# Designing a minibinder against CcgAII

The starting design is a 72-residue helical minibinder that lays its second and third helices against the CcgAII protein of Enterobacterales.

Target sequence: METFDTDKFRSELDILSRKIMPGCGLVFELYQRRLSAAIDNFVAGLPEEQQTLAFELARQEFDYRSAEEITDEIRRDTENGYCCHGLDRNCCPLGCGDLDQY

Starting binder: NPASLLDGKGVEKYISPSLSRESLETILRIARQREIRLIRRVEKKPTKIAKLFLRENRKAIALSEKYLKQLQ

A model of the two together, with the target as the first chain:
């Protein structure tokens, strides 16, 4: 593992995080989903030999989850009666109980 | 607007004493439910970002309670 600049990578992810957070309200799951997608795109542009370490740092410090992990989490939440805002679907004041999905 | 808490903008900008009782009650109900999940998330993995969400959510609760009390 040569020349991976962890401090520069953190700085770039902080920029992504700041861009994404205002649009998510206080819904952590929405933030995590959007930031993780942005991280996927960003890391795809790094040299292949750096990508494993980049994802590990993102997972440890930026709550990164792969698209597959997020899809599984959404499925489990839906099965348990939660909406995309992390609330009980039938108690969500945004009317998510009337929605087909997230 | 009760949905403004969900836009990620600073809660102090969106929770004001001019909000209706209905709006404040909706915000408080959402924030209390979300706090439960956020506490569990921080207990499982106390990342900086998860803590930030919990802190801002608790501010939303405190402001909503304050302004509802002023409406009594």

Binder I49, L52 and F53 cover a largely hydrophobic patch formed by target M21, L26, V27, F28 and Y31. Nearby, binder R37 and R41 pair with acidic side chains. All structures and binding effects here, however believable, are computed predictions rather than measurements.

Each mutant carries substitutions in the binder and is compared with the template, the best design so far.

## 1. L6N, K9M, V11M, R37Y

L6 touches target L94, K9 is free, V11 grazes target L26, and R37 forms salt bridges with target E29 and D77. What happens when all four change?

The mutant is predicted to impair binding severely, and no reliable complex emerges. Losing the arginine's charge may contribute, but its effect is not isolated.

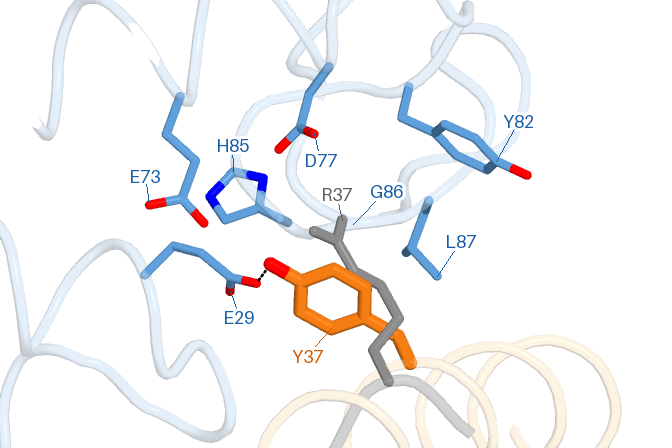
R37Y near target E29, E73, D77 and G86, with the old side chain gray, the new one orange and target residues blue. Each close-up shows one of several predicted models, with close polar atoms joined by dashes; the text counts only contacts that most of the models share.

## 2. I30F, R37M, L52Y, E56P

I30 rests on target L87 and P93, L52 on target M21, and E56 skims target L26. How do these substitutions fare with methionine replacing the salt-bridging R37?

A large loss of binding is predicted, with no dependable placement. Methionine cannot pair with acids, and proline may disrupt helix 3.

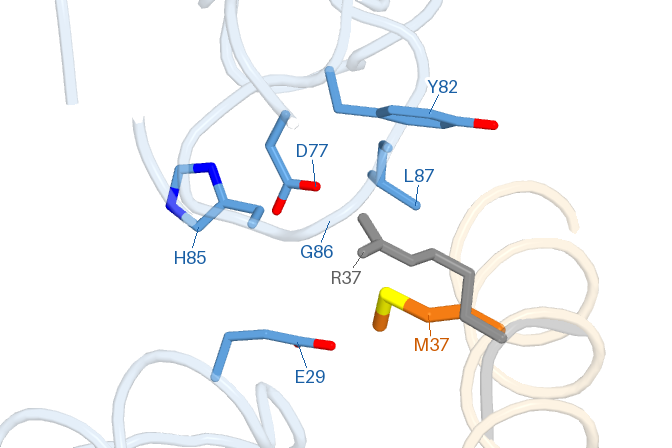
R37M, laid onto the earlier design's pose, near target E29, D77 and G86.

## 3. R37H, R41L, F53W, E56W

Both arginines pair with target E29, F53 fills the hydrophobic patch, and E56 lies at its edge. What does trading charges for bulk do?

It is predicted to impair binding greatly. The binder finds no convincing position, perhaps through lost salt bridges, crowding by tryptophan, or both.

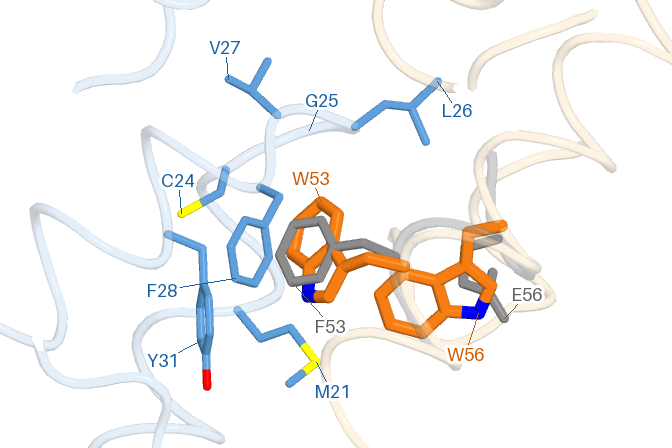
F53W and E56W beside target M21, L26, F28 and Y31.

## 4. D7V, T26I, R37D, L52M

D7 has no regular partner, T26 touches target P93, and L52 touches target M21. What follows if they change while R37, among the target's acids, reverses its charge?

Binding is predicted to suffer. The binder moves, V7 and M52 meet target M21, and I26 and D37 make no lasting contact. Aspartate is probably unwelcome beside other carboxylates.

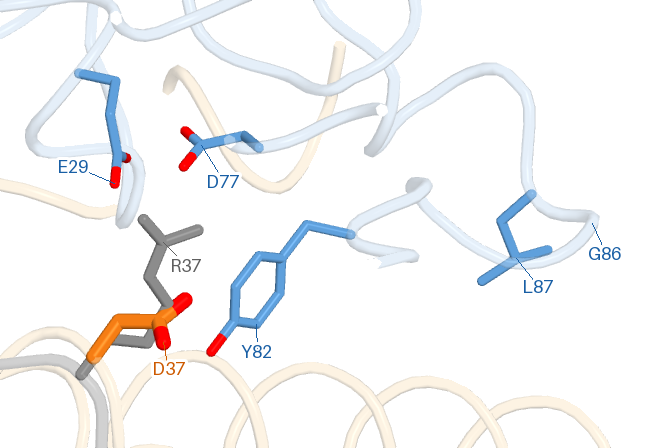
R37D near target E29, D77 and G86.

## 5. S23R, F53Y

S23 makes no stable contact, while F53 touches target M21, L26, V27, F28 and Y31. What do an added charge and a hydroxyl bring?

The pair is predicted to improve binding and becomes the template. Y53 keeps the ring's partners and R23 remains free, but the binder resettles and R37 gains a salt bridge to target E73. That may explain the benefit, though neither substitution can claim it alone.

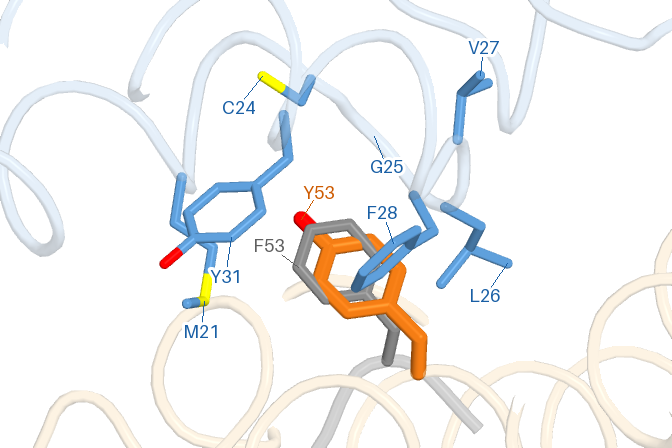
F53Y against target M21, L26, V27, F28 and Y31.

## 6. R37K, R40K

R37 now pairs with target E29, E73 and D77, whereas R40 is unengaged. How does lysine compare?

Predicted binding is essentially unchanged, so the template stays. In a shifted complex, K37 bridges to target D77 and touches target E29 and G86. Positive charge seems to matter more here than arginine's particular shape.

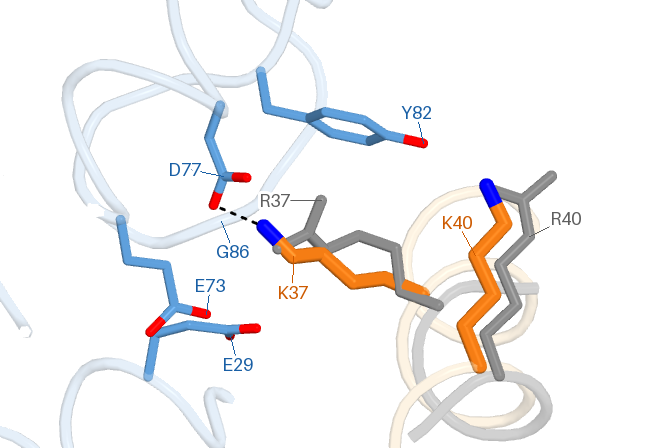
R37K and R40K with target E29, E73 and D77.

## 7. L6V, Y53I

In the template, L6 touches target M21 and Y53 spans the hydrophobic patch. What is the effect of smaller, branched side chains?

They are predicted to impair binding sharply. V6 only grazes target M21, I53 loses target V27 and Y31, and binder R34 loses its hydrogen bond to the backbone of target L26. Isoleucine probably underfills the patch.

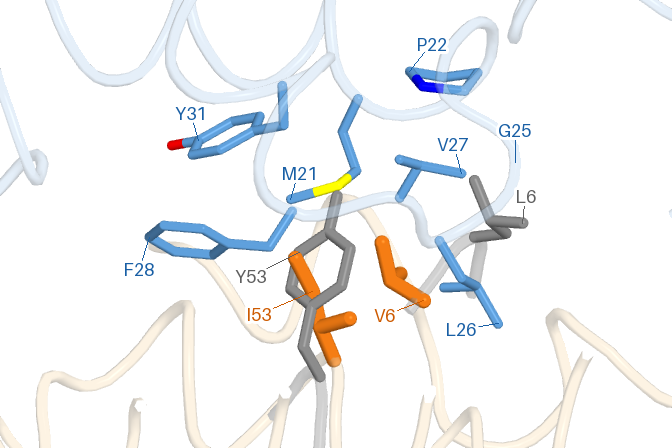
Y53I and L6V near target M21, L26, F28 and Y31.

## 8. Y53V

What happens when valine alone replaces the ring lying across the patch?

This substitution is predicted to impair binding severely. V53 just brushes target L26 and F28, the binder shifts, and R37 and R41 both lose target E73. Hydrophobicity is apparently insufficient without a ring's broad surface.

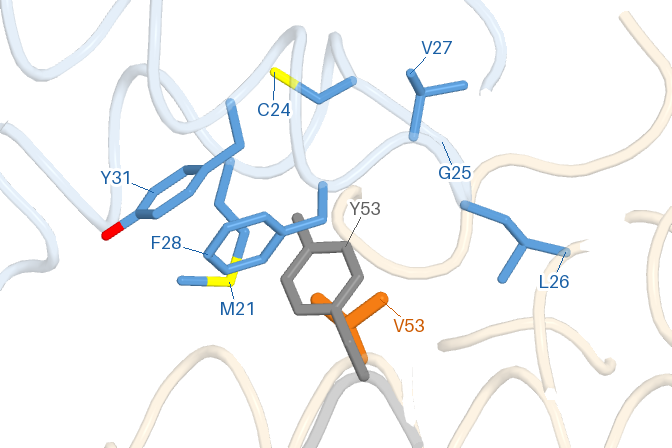
Y53V with target M21, L26, F28 and Y31.

## 9. L5M, L6I, T47M, A50L

L5 and L6 touch target M21, T47 hydrogen-bonds to target D63, and A50 hardly reaches target F28. How does this hydrophobic set perform?

Little change in binding is predicted, and the template stands. M47 lies along target E61, F62 and D63, and L50 meets target F28. These gains may offset the lost hydrogen bond and the departure of M5 and I6 from target M21.

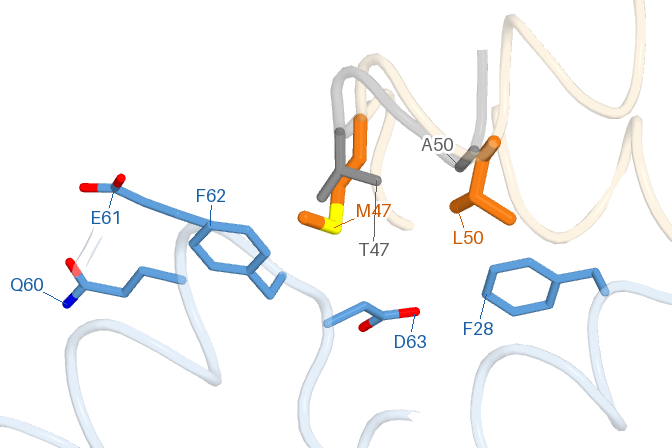
T47M and A50L near target F28, E61, F62 and D63.

## 10. P2N, I30V, R37K, Y53F

P2 is free, I30 skims target L87, R37 pairs with the acids, and Y53 covers the patch. What do these four substitutions yield?

Predicted binding stays level, and none is kept. K37 bridges to target E29 and D77, V30 meets target L87, C91 and P93, and F53 retains the tyrosine's partners. The hydroxyl appears dispensable in this setting.

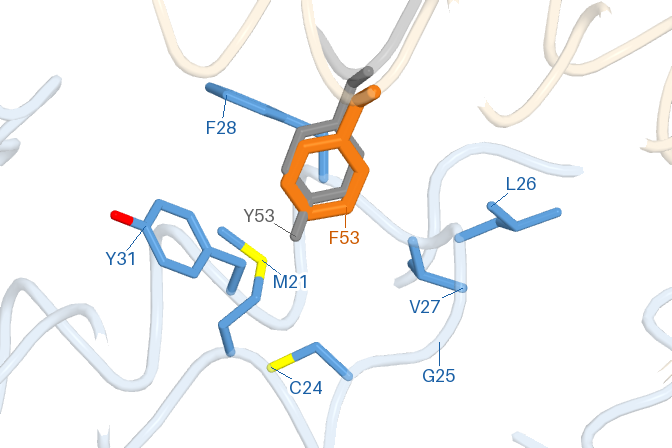
Y53F against target M21, L26, V27, F28 and Y31.

## 11. L6F, L19W, R41H, A50H

L6 touches target M21, L19 is unengaged, A50 sits near target F28, and R41 bridges to target E29 and E73. What comes of placing rings at all four positions?

The mutant is predicted to impair binding markedly. H41 hydrogen-bonds to target E29 but forms no salt bridge, H50 meets target F28, and the displaced binder loses T47's hold on target D63. Lost charge and crowding are both possible causes.

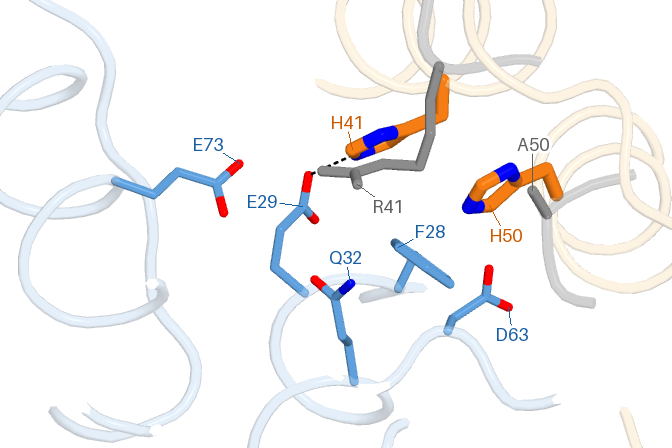
R41H and A50H near target F28, E29, D63 and E73.

## 12. I30V, Y53N

I30 lightly contacts target L87, and Y53 lies over the patch. What happens with valine and asparagine in their places?

Predicted binding falls steeply, with no credible complex. Since mutant 10 tolerates V30, the likelier cause is a small polar amide facing hydrophobic surface.

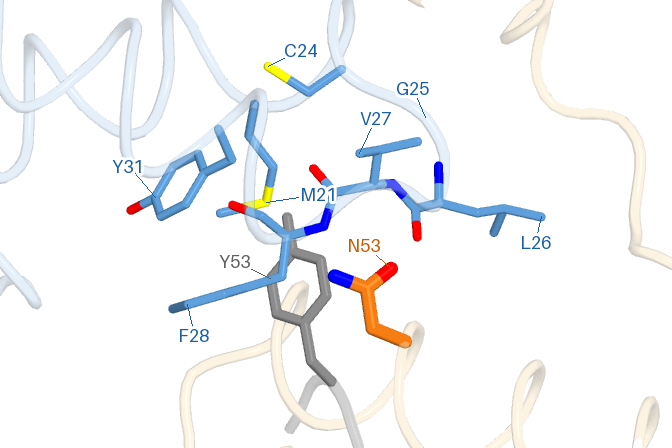
Y53N with target M21, L26, F28 and Y31.

## 13. I27L, R29Q, T47E, Y53F

I27 touches target L94, R29 is free, T47 hydrogen-bonds to target D63, and Y53 fills the patch. How does this combination fare?

It is predicted to impair binding heavily. F53 keeps the ring's contacts, but L27 disengages, E47 sits beside the like-charged target D63, and binder K45 loses its hydrogen bond to the backbone of target R59. Repulsion at position 47 is a plausible, unisolated cause.

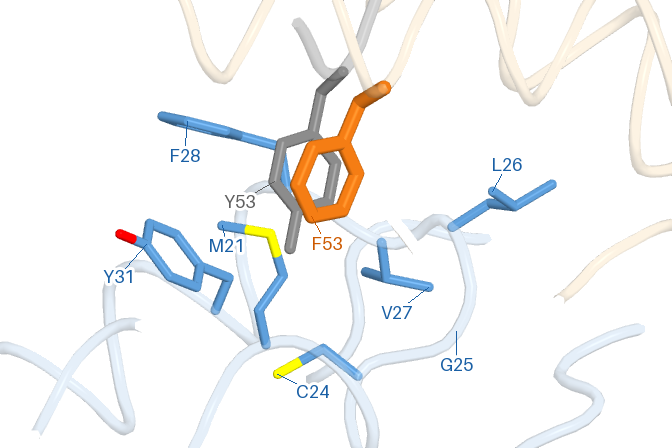
Y53F beside target M21, L26, V27, F28 and Y31.

## 14. I30T

I30 makes only glancing contact with target L87. What does a smaller, more polar side chain do?

Threonine is predicted to improve binding, and this mutant becomes the template. T30 settles against target L87, and binder P2 gains target P22. Less bulk may ease the fit, though the contacts do not settle the reason.

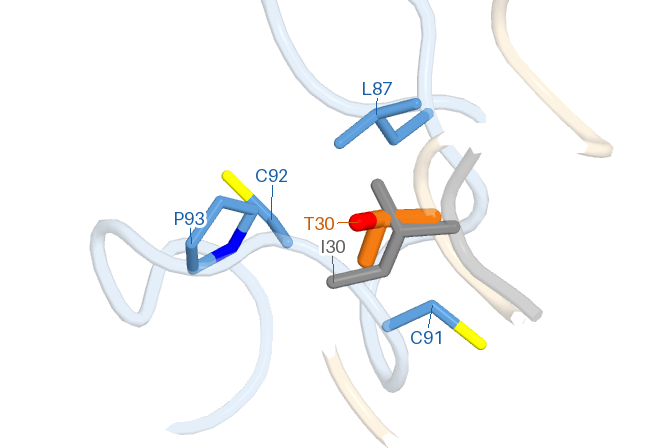
I30T near target L87, C91 and P93.

## 15. L38E

L38 rests against target F28. What if it becomes an acid?

The substitution is predicted to impair binding. E38 leaves target F28 and only skims target L26, while binder T30 loses target L87. A carboxylate is probably a poor partner for this nonpolar surface.

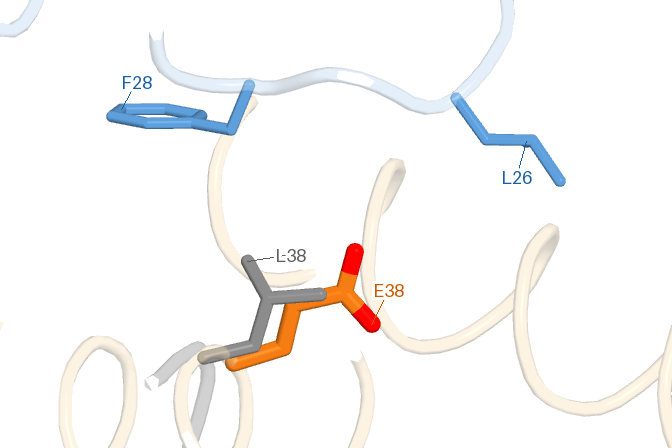
L38E beside target L26 and F28.

## 16. L6A, N57S

L6 contacts target R18 and M21, and N57 brushes target L26. What results from shortening both?

Weaker binding is predicted. A6 touches target M21 and P22 but not R18, S57 disengages, and binder P2 loses target P22. Either truncation could loosen the rim of the interface.

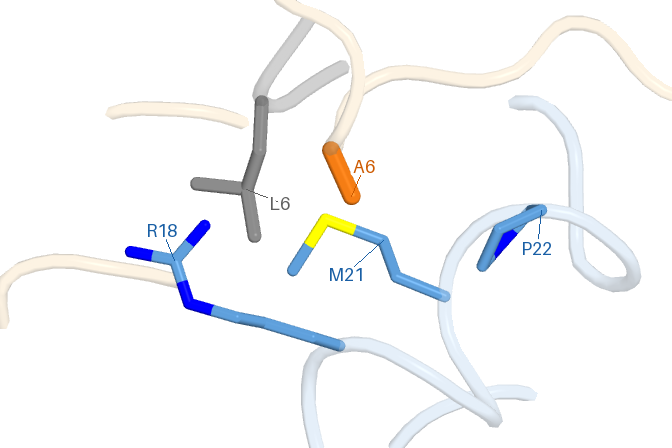
L6A near target R18, M21 and P22.

## 17. A3T, R41W

A3 shares a backbone hydrogen bond with target P22, while R41 lies on target F28 and bridges to target E29 and E73. How do threonine and tryptophan compare?

Together they are predicted to impair binding greatly. The binder shifts, T3 loses the hydrogen bond, and W41 touches target F28, Q32 and R65. The new packing probably cannot replace the lost polar interactions.

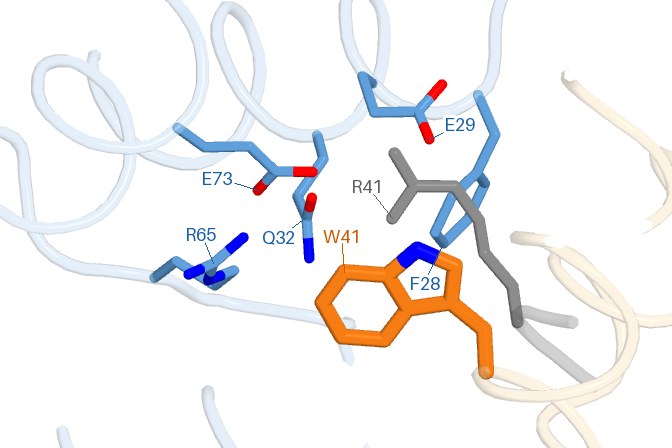
R41W among target F28, E29, Q32, R65 and E73.

## 18. T30A, I49F, A50V, L52F

T30 touches target L87, I49 target M21 and Y31, and L52 target M21, while A50 scarcely reaches target F28. What follows from shrinking the first and enlarging the rest?

This set is predicted to improve binding and is adopted. A30 disengages, F49 extends to target F62, V50 meets target F28, and F52 keeps target M21. Binder N57 gains a hydrogen bond to the backbone of target L26. Fuller coverage of the patch likely helps, but no substitution is isolated.

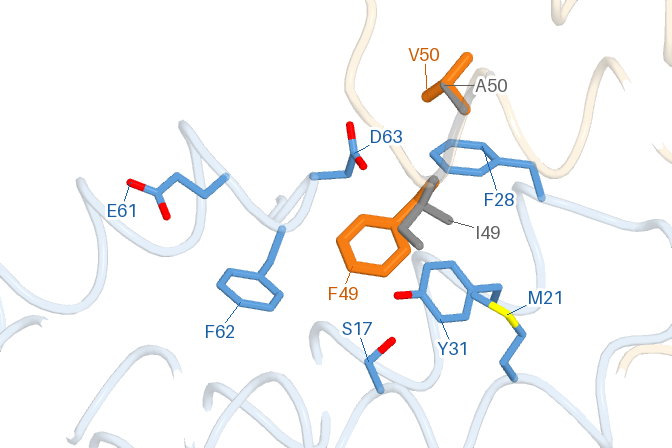
I49F and A50V with target M21, F28, Y31 and F62.

## What the target wants

Mutant 18 is the best design overall, with a confidently modelled interface and far better predicted binding than the start. It carries S23R, I30A, I49F, A50V, L52F and F53Y.

Final binder: NPASLLDGKGVEKYISPSLSRERLETILRAARQREIRLIRRVEKKPTKFVKFYLRENRKAIALSEKYLKQLQ

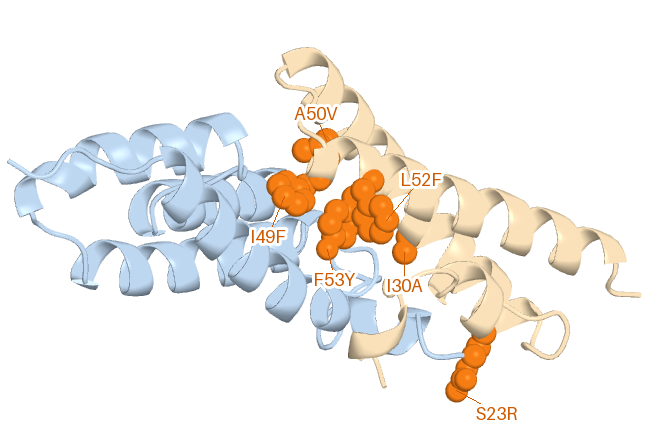
The final complex, with the target pale blue, the binder pale orange and side chains that differ from the start as orange spheres.

The predictions favor tyrosine or phenylalanine at binder position 53, covering target M21, L26, V27, F28 and Y31, with hydrophobic support at 38, 49, 50 and 52. They favor positive charge facing target E29, E73 and D77: arginine or lysine at 37, and arginine at 41. Smaller side chains suit position 30. Binder A3, R34, K45 and N57 add hydrogen bonds to the target's backbone, and T47 bonds to target D63.

The clearest things to avoid are a small side chain at 53 and an acid at 38. Combined substitutions also argue against removing the charge at 37 or 41, or placing an acid at 47.